# Editing a minibinder against a Shewanella YagK/YfjJ domain protein

The target is a YagK/YfjJ domain-containing protein from Shewanella: MKYISYQEWIEHGGQVYRVQAKPSGIHTQPFKTFLDELNWMLNAHSKVFLFRFDLRFSDDNQGMNNSNLLRIFFRRLVRQLQGHYQTKDIAYSWSRELEKAKQQHYHCILMMDGNRILRPHFLCIKIREIWLQISGGSPYWSRWYHFHRSDLRTQSKAIYHSSYLFKVRGKGYKPQYAKDYGHSNLREKVK

The starting binder has 65 residues: MKKKFTSEQRRFYNRVYRELAALSKSSPEERSRAINKALKEAEKLKGGEDVLVDALDSLARAFDN

Co-folded model of the target and the binder:
Amino acid sequence: MKYISYQEWIEHGGQVYRVQAKPSGIHTQPFKTFLDELNWMLNAHSKVFLFRFDLRFSDDNQGMNNSNLLRIFFRRLVRQLQGHYQTKDIAYSWSRELEKAKQQHYHCILMMDGNRILRPHFLCIKIREIWLQISGGSPYWSRWYHFHRSDLRTQSKAIYHSSYLFKVRGKGYKPQYAKDYGHSNLREKVK
Amino acid sequence: MKKKFTSEQRRFYNRVYRELAALSKSSPEERSRAINKALKEAEKLKGGEDVLVDALDSLARAFDN
């Protein structure tokens, strides 16, 4: 059961995080899972690279997709990034949005060791290539952040921007067997 | 080291590769439908999802130039 918070601040693990809760609220469980993945990365690495992007379908491919395409997308992306950047520590979260039978799209967060990546150029090329092949659609770039574990101001900005993924609005409309959220499981690794 | 498929995995790989390659000029909806169909078939095969991922990667490399 997912709990919904309408508070502009959410407490987790003894810390308080500013979030985009209004007007629709935030699904707290997937947001806290994202925080656990991010905190794992910050504990394992002195710097984190966090990239917010969207995946959209073409006009010719509306409403036929389920979360399985996202599973394939991230499996392929992670494998290629691990090889190129020489790191196994790649975290991600995604959410599905469909409002009133409008275009379906996915909001995505990717997190990597900030000592291995500074700029997203190669990452953007691979995201576009893989998504185009699978769906015929296009990514949309939002913003990336590159921050040291001690830079709490940049972390707060990145978390605030990322909290959008977990807004209640646009969730629950889905094809059979589609999920509203997905994520990596680095938080379960011992580091 | 070369990846080793069982005979069943090799047949699935070859069929899926051929079918998806033939859809390179098809609509995005048709390609996505074929991928979802292949995923359902992969669930019935031991290691099938890994085989499908390998086929998709091989197709992407074929057009990387």

The site on the target combines hydrophobic side chains (F57, M64, L69, I72 and I134), a polar loop stretch from S58 to N61, and helical arginines (R71, R75, R76 and R79). The binder faces it mainly with helices 2 and 3. The structures and binding effects described here may be plausible, but all are computed rather than measured.

## S32V

What happens when a serine on binder helix 2 becomes valine? Computed binding goes up, and S32V is carried forward.

The serine hydrogen-bonds to target N61 and the backbone of target I134. Valine gives up those bonds and nestles against target F57, L69 and S135. With an aromatic ring and a leucine nearby, covering hydrophobic surface appears to be worth more than the polar contacts.

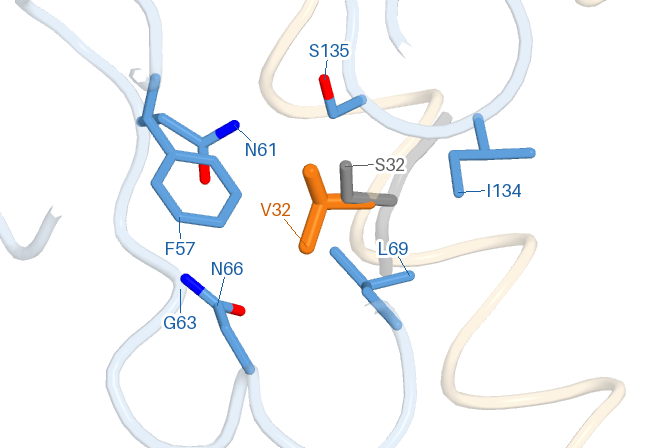
S32V, with the old side chain in gray, the new one in orange, and target residues including F57, N61, L69 and S135 in blue. In every panel, a dashed line is a polar contact in that particular model; the description keeps to bonds found in a majority of the models.

## L56V

How does valine fare in place of a leucine on binder helix 3? L56V ranks far lower, so the leucine stays.

Binder L56 rests against target R76 and makes a backbone hydrogen bond to target Q133. With valine, the binder can no longer be placed reliably. Valine's shorter reach and weaker preference for helices are both possible causes.

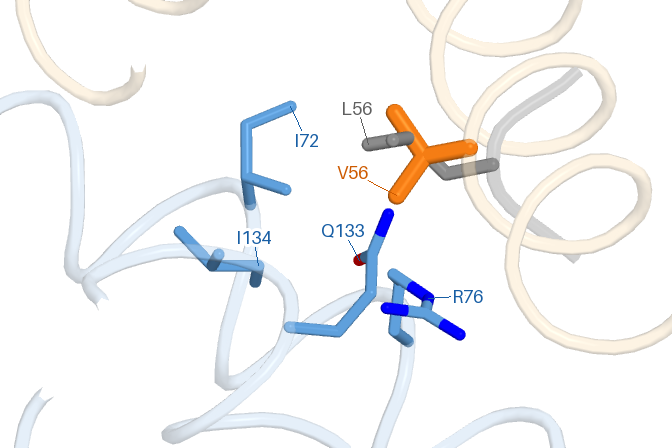
L56V beside target I72, R76, Q133 and I134.

## R31V

What if an arginine on binder helix 2 becomes valine? The calculation strongly disfavors R31V, and it is dropped.

The arginine hydrogen-bonds to the backbone of target L132 and lies along target S135 and G136, where a helix ends. Such ends expose carbonyl oxygens that suit arginine. The variant's position is uncertain, but losing this long hydrogen-bond donor is a likely cost.

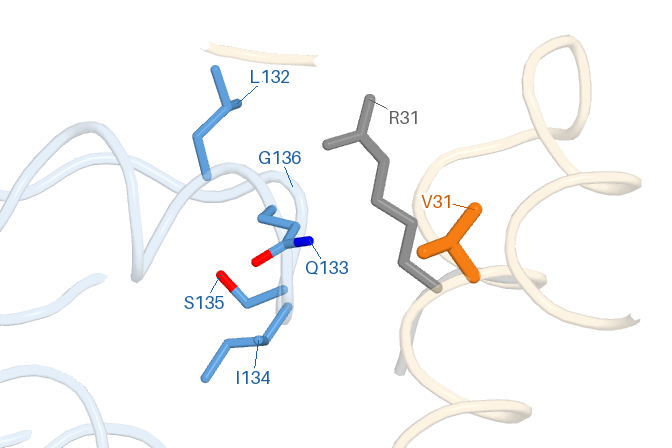
R31V, overlaid on the earlier design's pose, with target L132 through G136.

## I35V

Does removing one carbon from an isoleucine on binder helix 2 matter? Computed binding goes up sharply, and I35V joins S32V in the best design so far.

Both side chains touch target L69 and I134, so the contacts alone do not explain the gain. Perhaps valine fits this hydrophobic spot with less crowding.

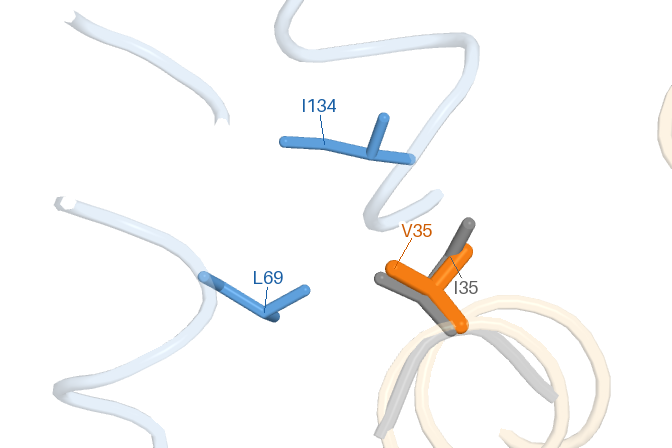
I35V with target L69 and I134.

## L39F

How does an aromatic ring fare farther along binder helix 2? L39F ranks far lower than the best design so far and is set aside.

The leucine sits against target N68 and I72. Phenylalanine is also hydrophobic, though larger and flatter. No dependable bound arrangement emerges for this variant, leaving the cause unclear.

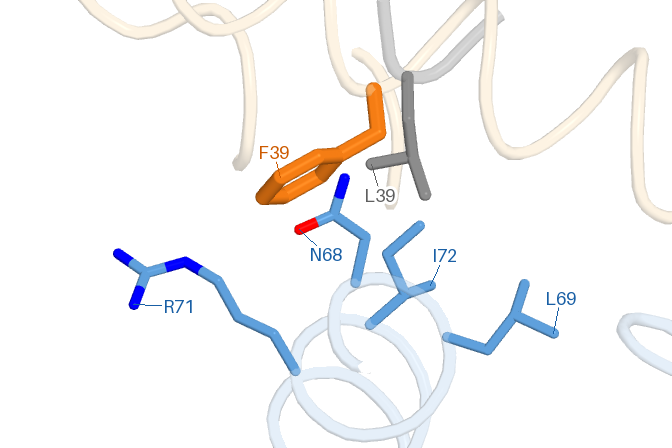
L39F among target N68, L69, R71 and I72.

## R31E

What does reversing the charge at binder position 31 do? Computed binding goes down steeply, and R31 is retained.

Glutamate cannot donate the hydrogen bond that arginine offers the backbone of target L132, and the model finds no convincing placement. Since valine also fares poorly, this spot seems to call for arginine's reach, positive charge or donor groups.

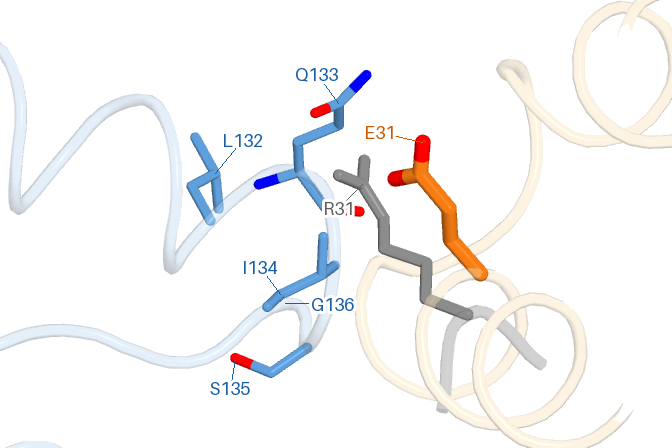
R31E, superimposed on the earlier design's pose, near target L132, Q133 and S135.

## E29S+L39F+E49L

What if the phenylalanine comes with replacements for two glutamates, on binder helices 2 and 3? The combination is strongly disfavored by the calculation and is not kept.

Beforehand, binder E29 grazes target N61, binder L39 meets target N68 and I72, and binder E49 forms salt bridges with target R71 and R75. The new contacts cannot be trusted, and the loss cannot be assigned to one edit.

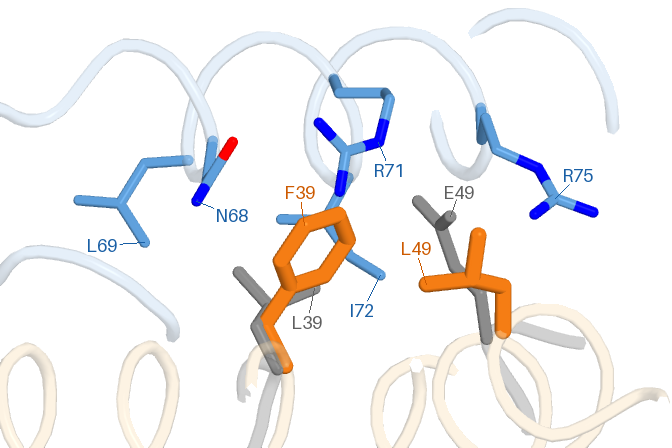
L39F+E49L from this variant, laid onto the earlier design's pose, with target N68, R71, I72 and R75.

## V32S

With V35 in place, what does restoring serine at binder position 32 do? The variant ranks far lower, so V32 remains.

Serine regains its hydrogen bond to target N61 but loses valine's packing against target F57, M64, L69 and S135. Binder R31 also shifts from target S135 to Q133. The comparison now favors valine in both directions, supporting the inference that this patch prefers a nonpolar partner.

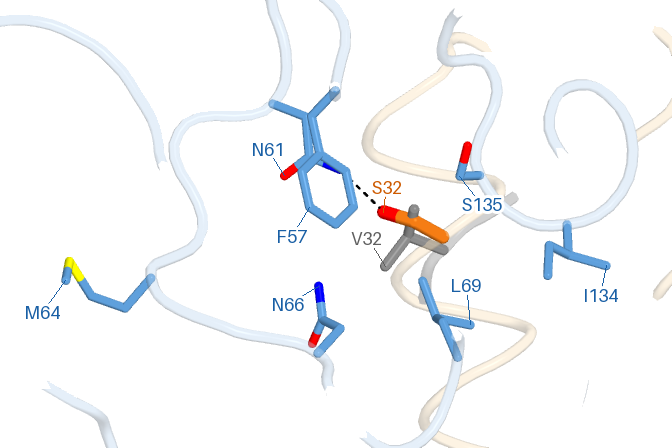
V32S amid target F57, N61, M64, L69 and S135.

## E29S

What does E29S, on binder helix 2, do alone? Computed binding is essentially unchanged, and the edit is not carried forward.

Where glutamate only brushes target N61, serine contacts target D60 and hydrogen-bonds to it. Binder P28 also gains contact with that aspartate. Added hydrogen bonds need not help, possibly because they replace similar bonds to water.

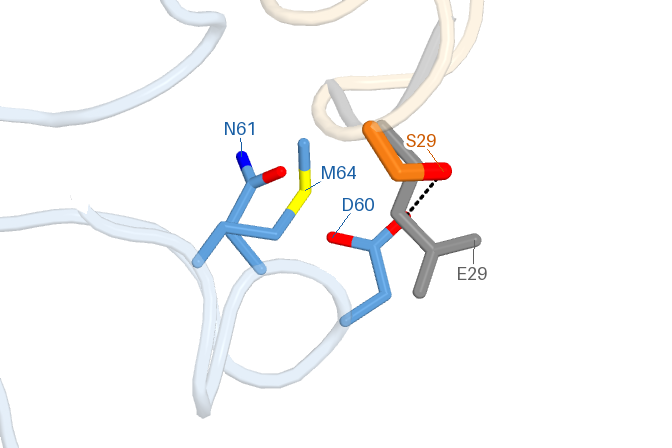
E29S next to target D60, N61 and M64.

## L39V

How does a smaller hydrophobic residue do at binder position 39? L39V ranks about the same, and the best design so far keeps its leucine.

Valine still reaches target N68 and I72, which may explain the tolerance. Elsewhere, binder V53 loses touch with target I72 and binder D57 loses its salt bridge to target R79, with no evident net cost.

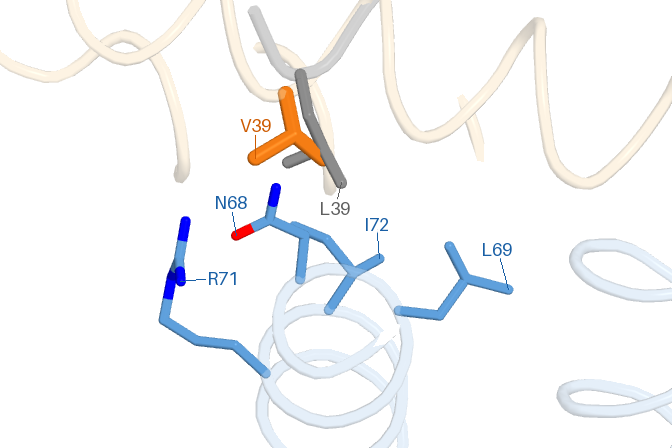
L39V facing target N68, L69, R71 and I72.

## L39T+E49Q+D54E

What about threonine on binder helix 2, together with an amide and a longer acid on helix 3? Computed binding goes down a long way, and none of the edits is kept.

Threonine brings a hydroxyl toward target I72, glutamine removes the charge paired with target R71 and R75, and glutamate lengthens the partner of target R79. Any of these could contribute, but without a credible model of the complex their roles stay unresolved.

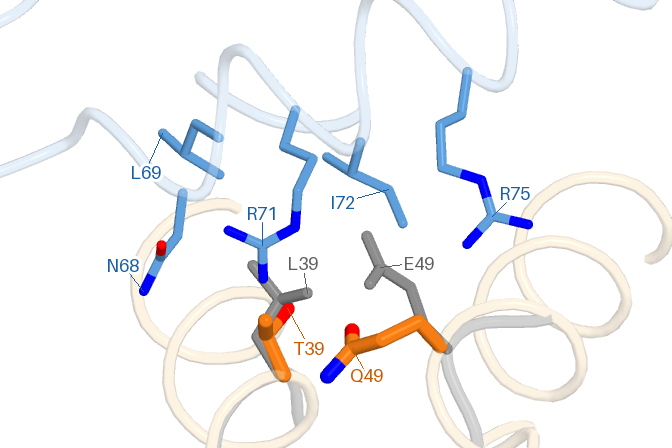
L39T+E49Q from this variant, overlaid on the earlier design's pose, near target N68, R71, I72 and R75.

## L59G

What follows when a leucine on binder helix 3 becomes glycine? The calculation heavily disfavors L59G, and L59 stays.

Either residue makes only glancing contact with target Q133, but the variant loses the contact between binder L52 and target I72. Glycine tends to loosen helices and leave gaps, so the damage may come through the binder's own fold.

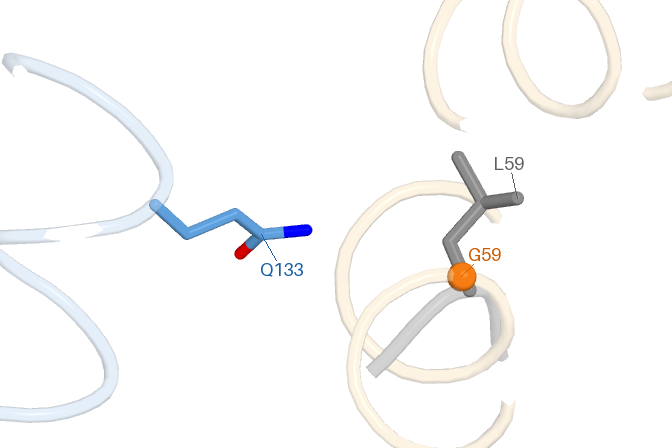
L59G with target Q133.

## R31E+V35W+V53W

How does the charge reversal fare alongside tryptophans on binder helices 2 and 3? This variant ranks far lower and is discarded.

Binder V35 had fitted against target L69 and I134, and binder V53 against target I72 and R76. The variant has no well-defined docking position. The large rings may crowd the interface, but R31E is already strongly disfavored alone, so their effect is unknown.

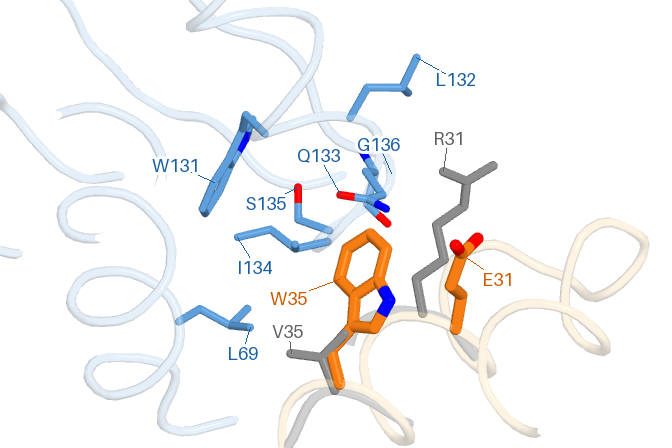
R31E+V35W from this variant, laid onto the earlier design's pose, with target L69 and W131 through G136.

## N14A+L39F+E49L

What happens when L39F+E49L comes with an alanine on binder helix 1? Computed binding goes up, and all three edits are carried forward.

Binder F39 keeps leucine's contacts with target N68 and I72 and adds target R71, whose flat charged group can suit an aromatic ring. Binder L49 gives up the salt bridges and only skims target R71, I72 and R75. Elsewhere, binder L23 meets target Q133 and binder N36 hydrogen-bonds to target N68, while binder V53 leaves target I72.

Binder position 14 has no steady target contact before or after. Alanine might stabilize helix 1 or adjust the fold, but it is never tested alone. The contacts do not explain why this combination is favored when E29S+L39F+E49L is not.

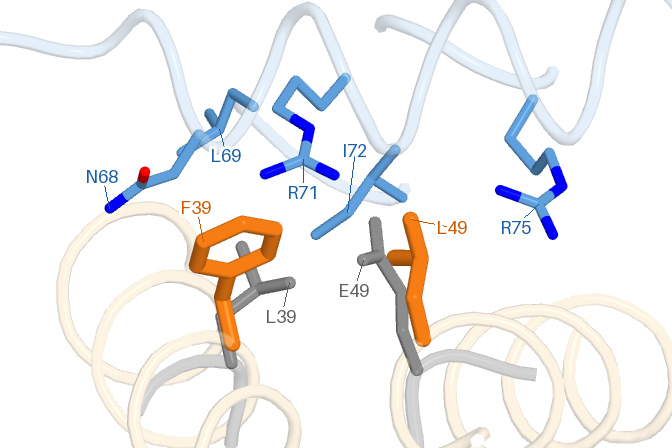
L39F+E49L from this variant, beside target N68, R71, I72 and R75.

## R31S+V32Y+A60T

What do serine and tyrosine on binder helix 2 do together with threonine on helix 3? They are strongly disfavored by the calculation, and the best design so far stands.

Binder R31 had hydrogen-bonded to the backbone of target L132 and Q133, binder V32 had occupied the patch around target F57, and binder A60 had lightly touched target R76 and Q133. The variant's placement is unreliable. Serine may be too short or tyrosine too bulky, but no edit is isolated.

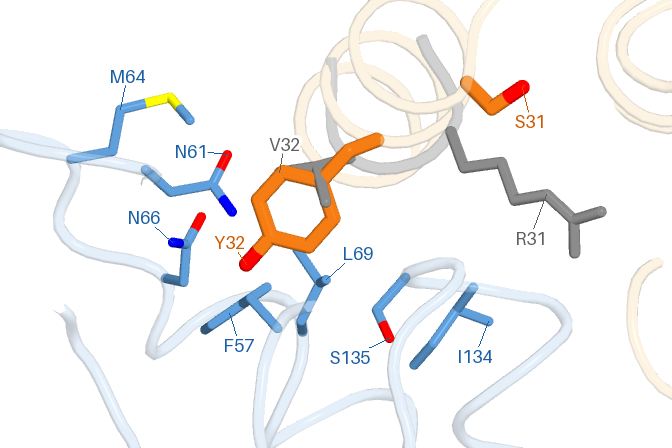
R31S+V32Y from this variant, superimposed on the earlier design's pose, with target F57, M64, L69 and S135.

## S32V+I35V+N14A+L39F+E49L

The overall best design carries these five edits: MKKKFTSEQRRFYARVYRELAALSKSSPEERVRAVNKAFKEAEKLKGGLDVLVDALDSLARAFDN

It ranks far higher than the starting binder, and its interface is predicted with confidence.

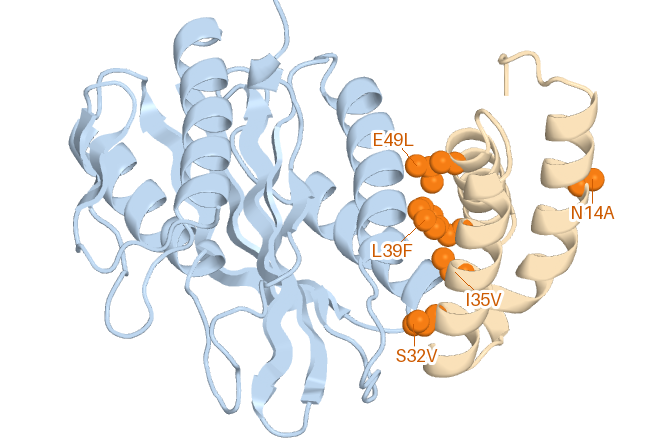
The whole final complex, with the target in pale blue, the binder in pale orange, and side chains that differ from the start as orange spheres.

## What this target wants from a binder

The predictions favor compact hydrophobic side chains on binder helix 2: valine at 32 against target F57, M64 and L69, and valine at 35 against target L69 and I134. Beside them, they favor arginine at binder position 31, reaching the target backbone at L132 and Q133. Binder position 39 accepts leucine or valine near target I72, while phenylalanine is favored only in the company of N14A+E49L.

On binder helix 3, the calculation prefers leucine at 56 and 59, the latter perhaps for structural support. Binder D50, D54 and D57 pair with target R75, R76 and R79 in the final model, although their individual worth is untested.

The predictions argue against serine at binder position 32, valine or glutamate at 31, valine at 56 and glycine at 59. Extra hydrogen bonds from binder position 29 to the target's polar loop bring no computed gain.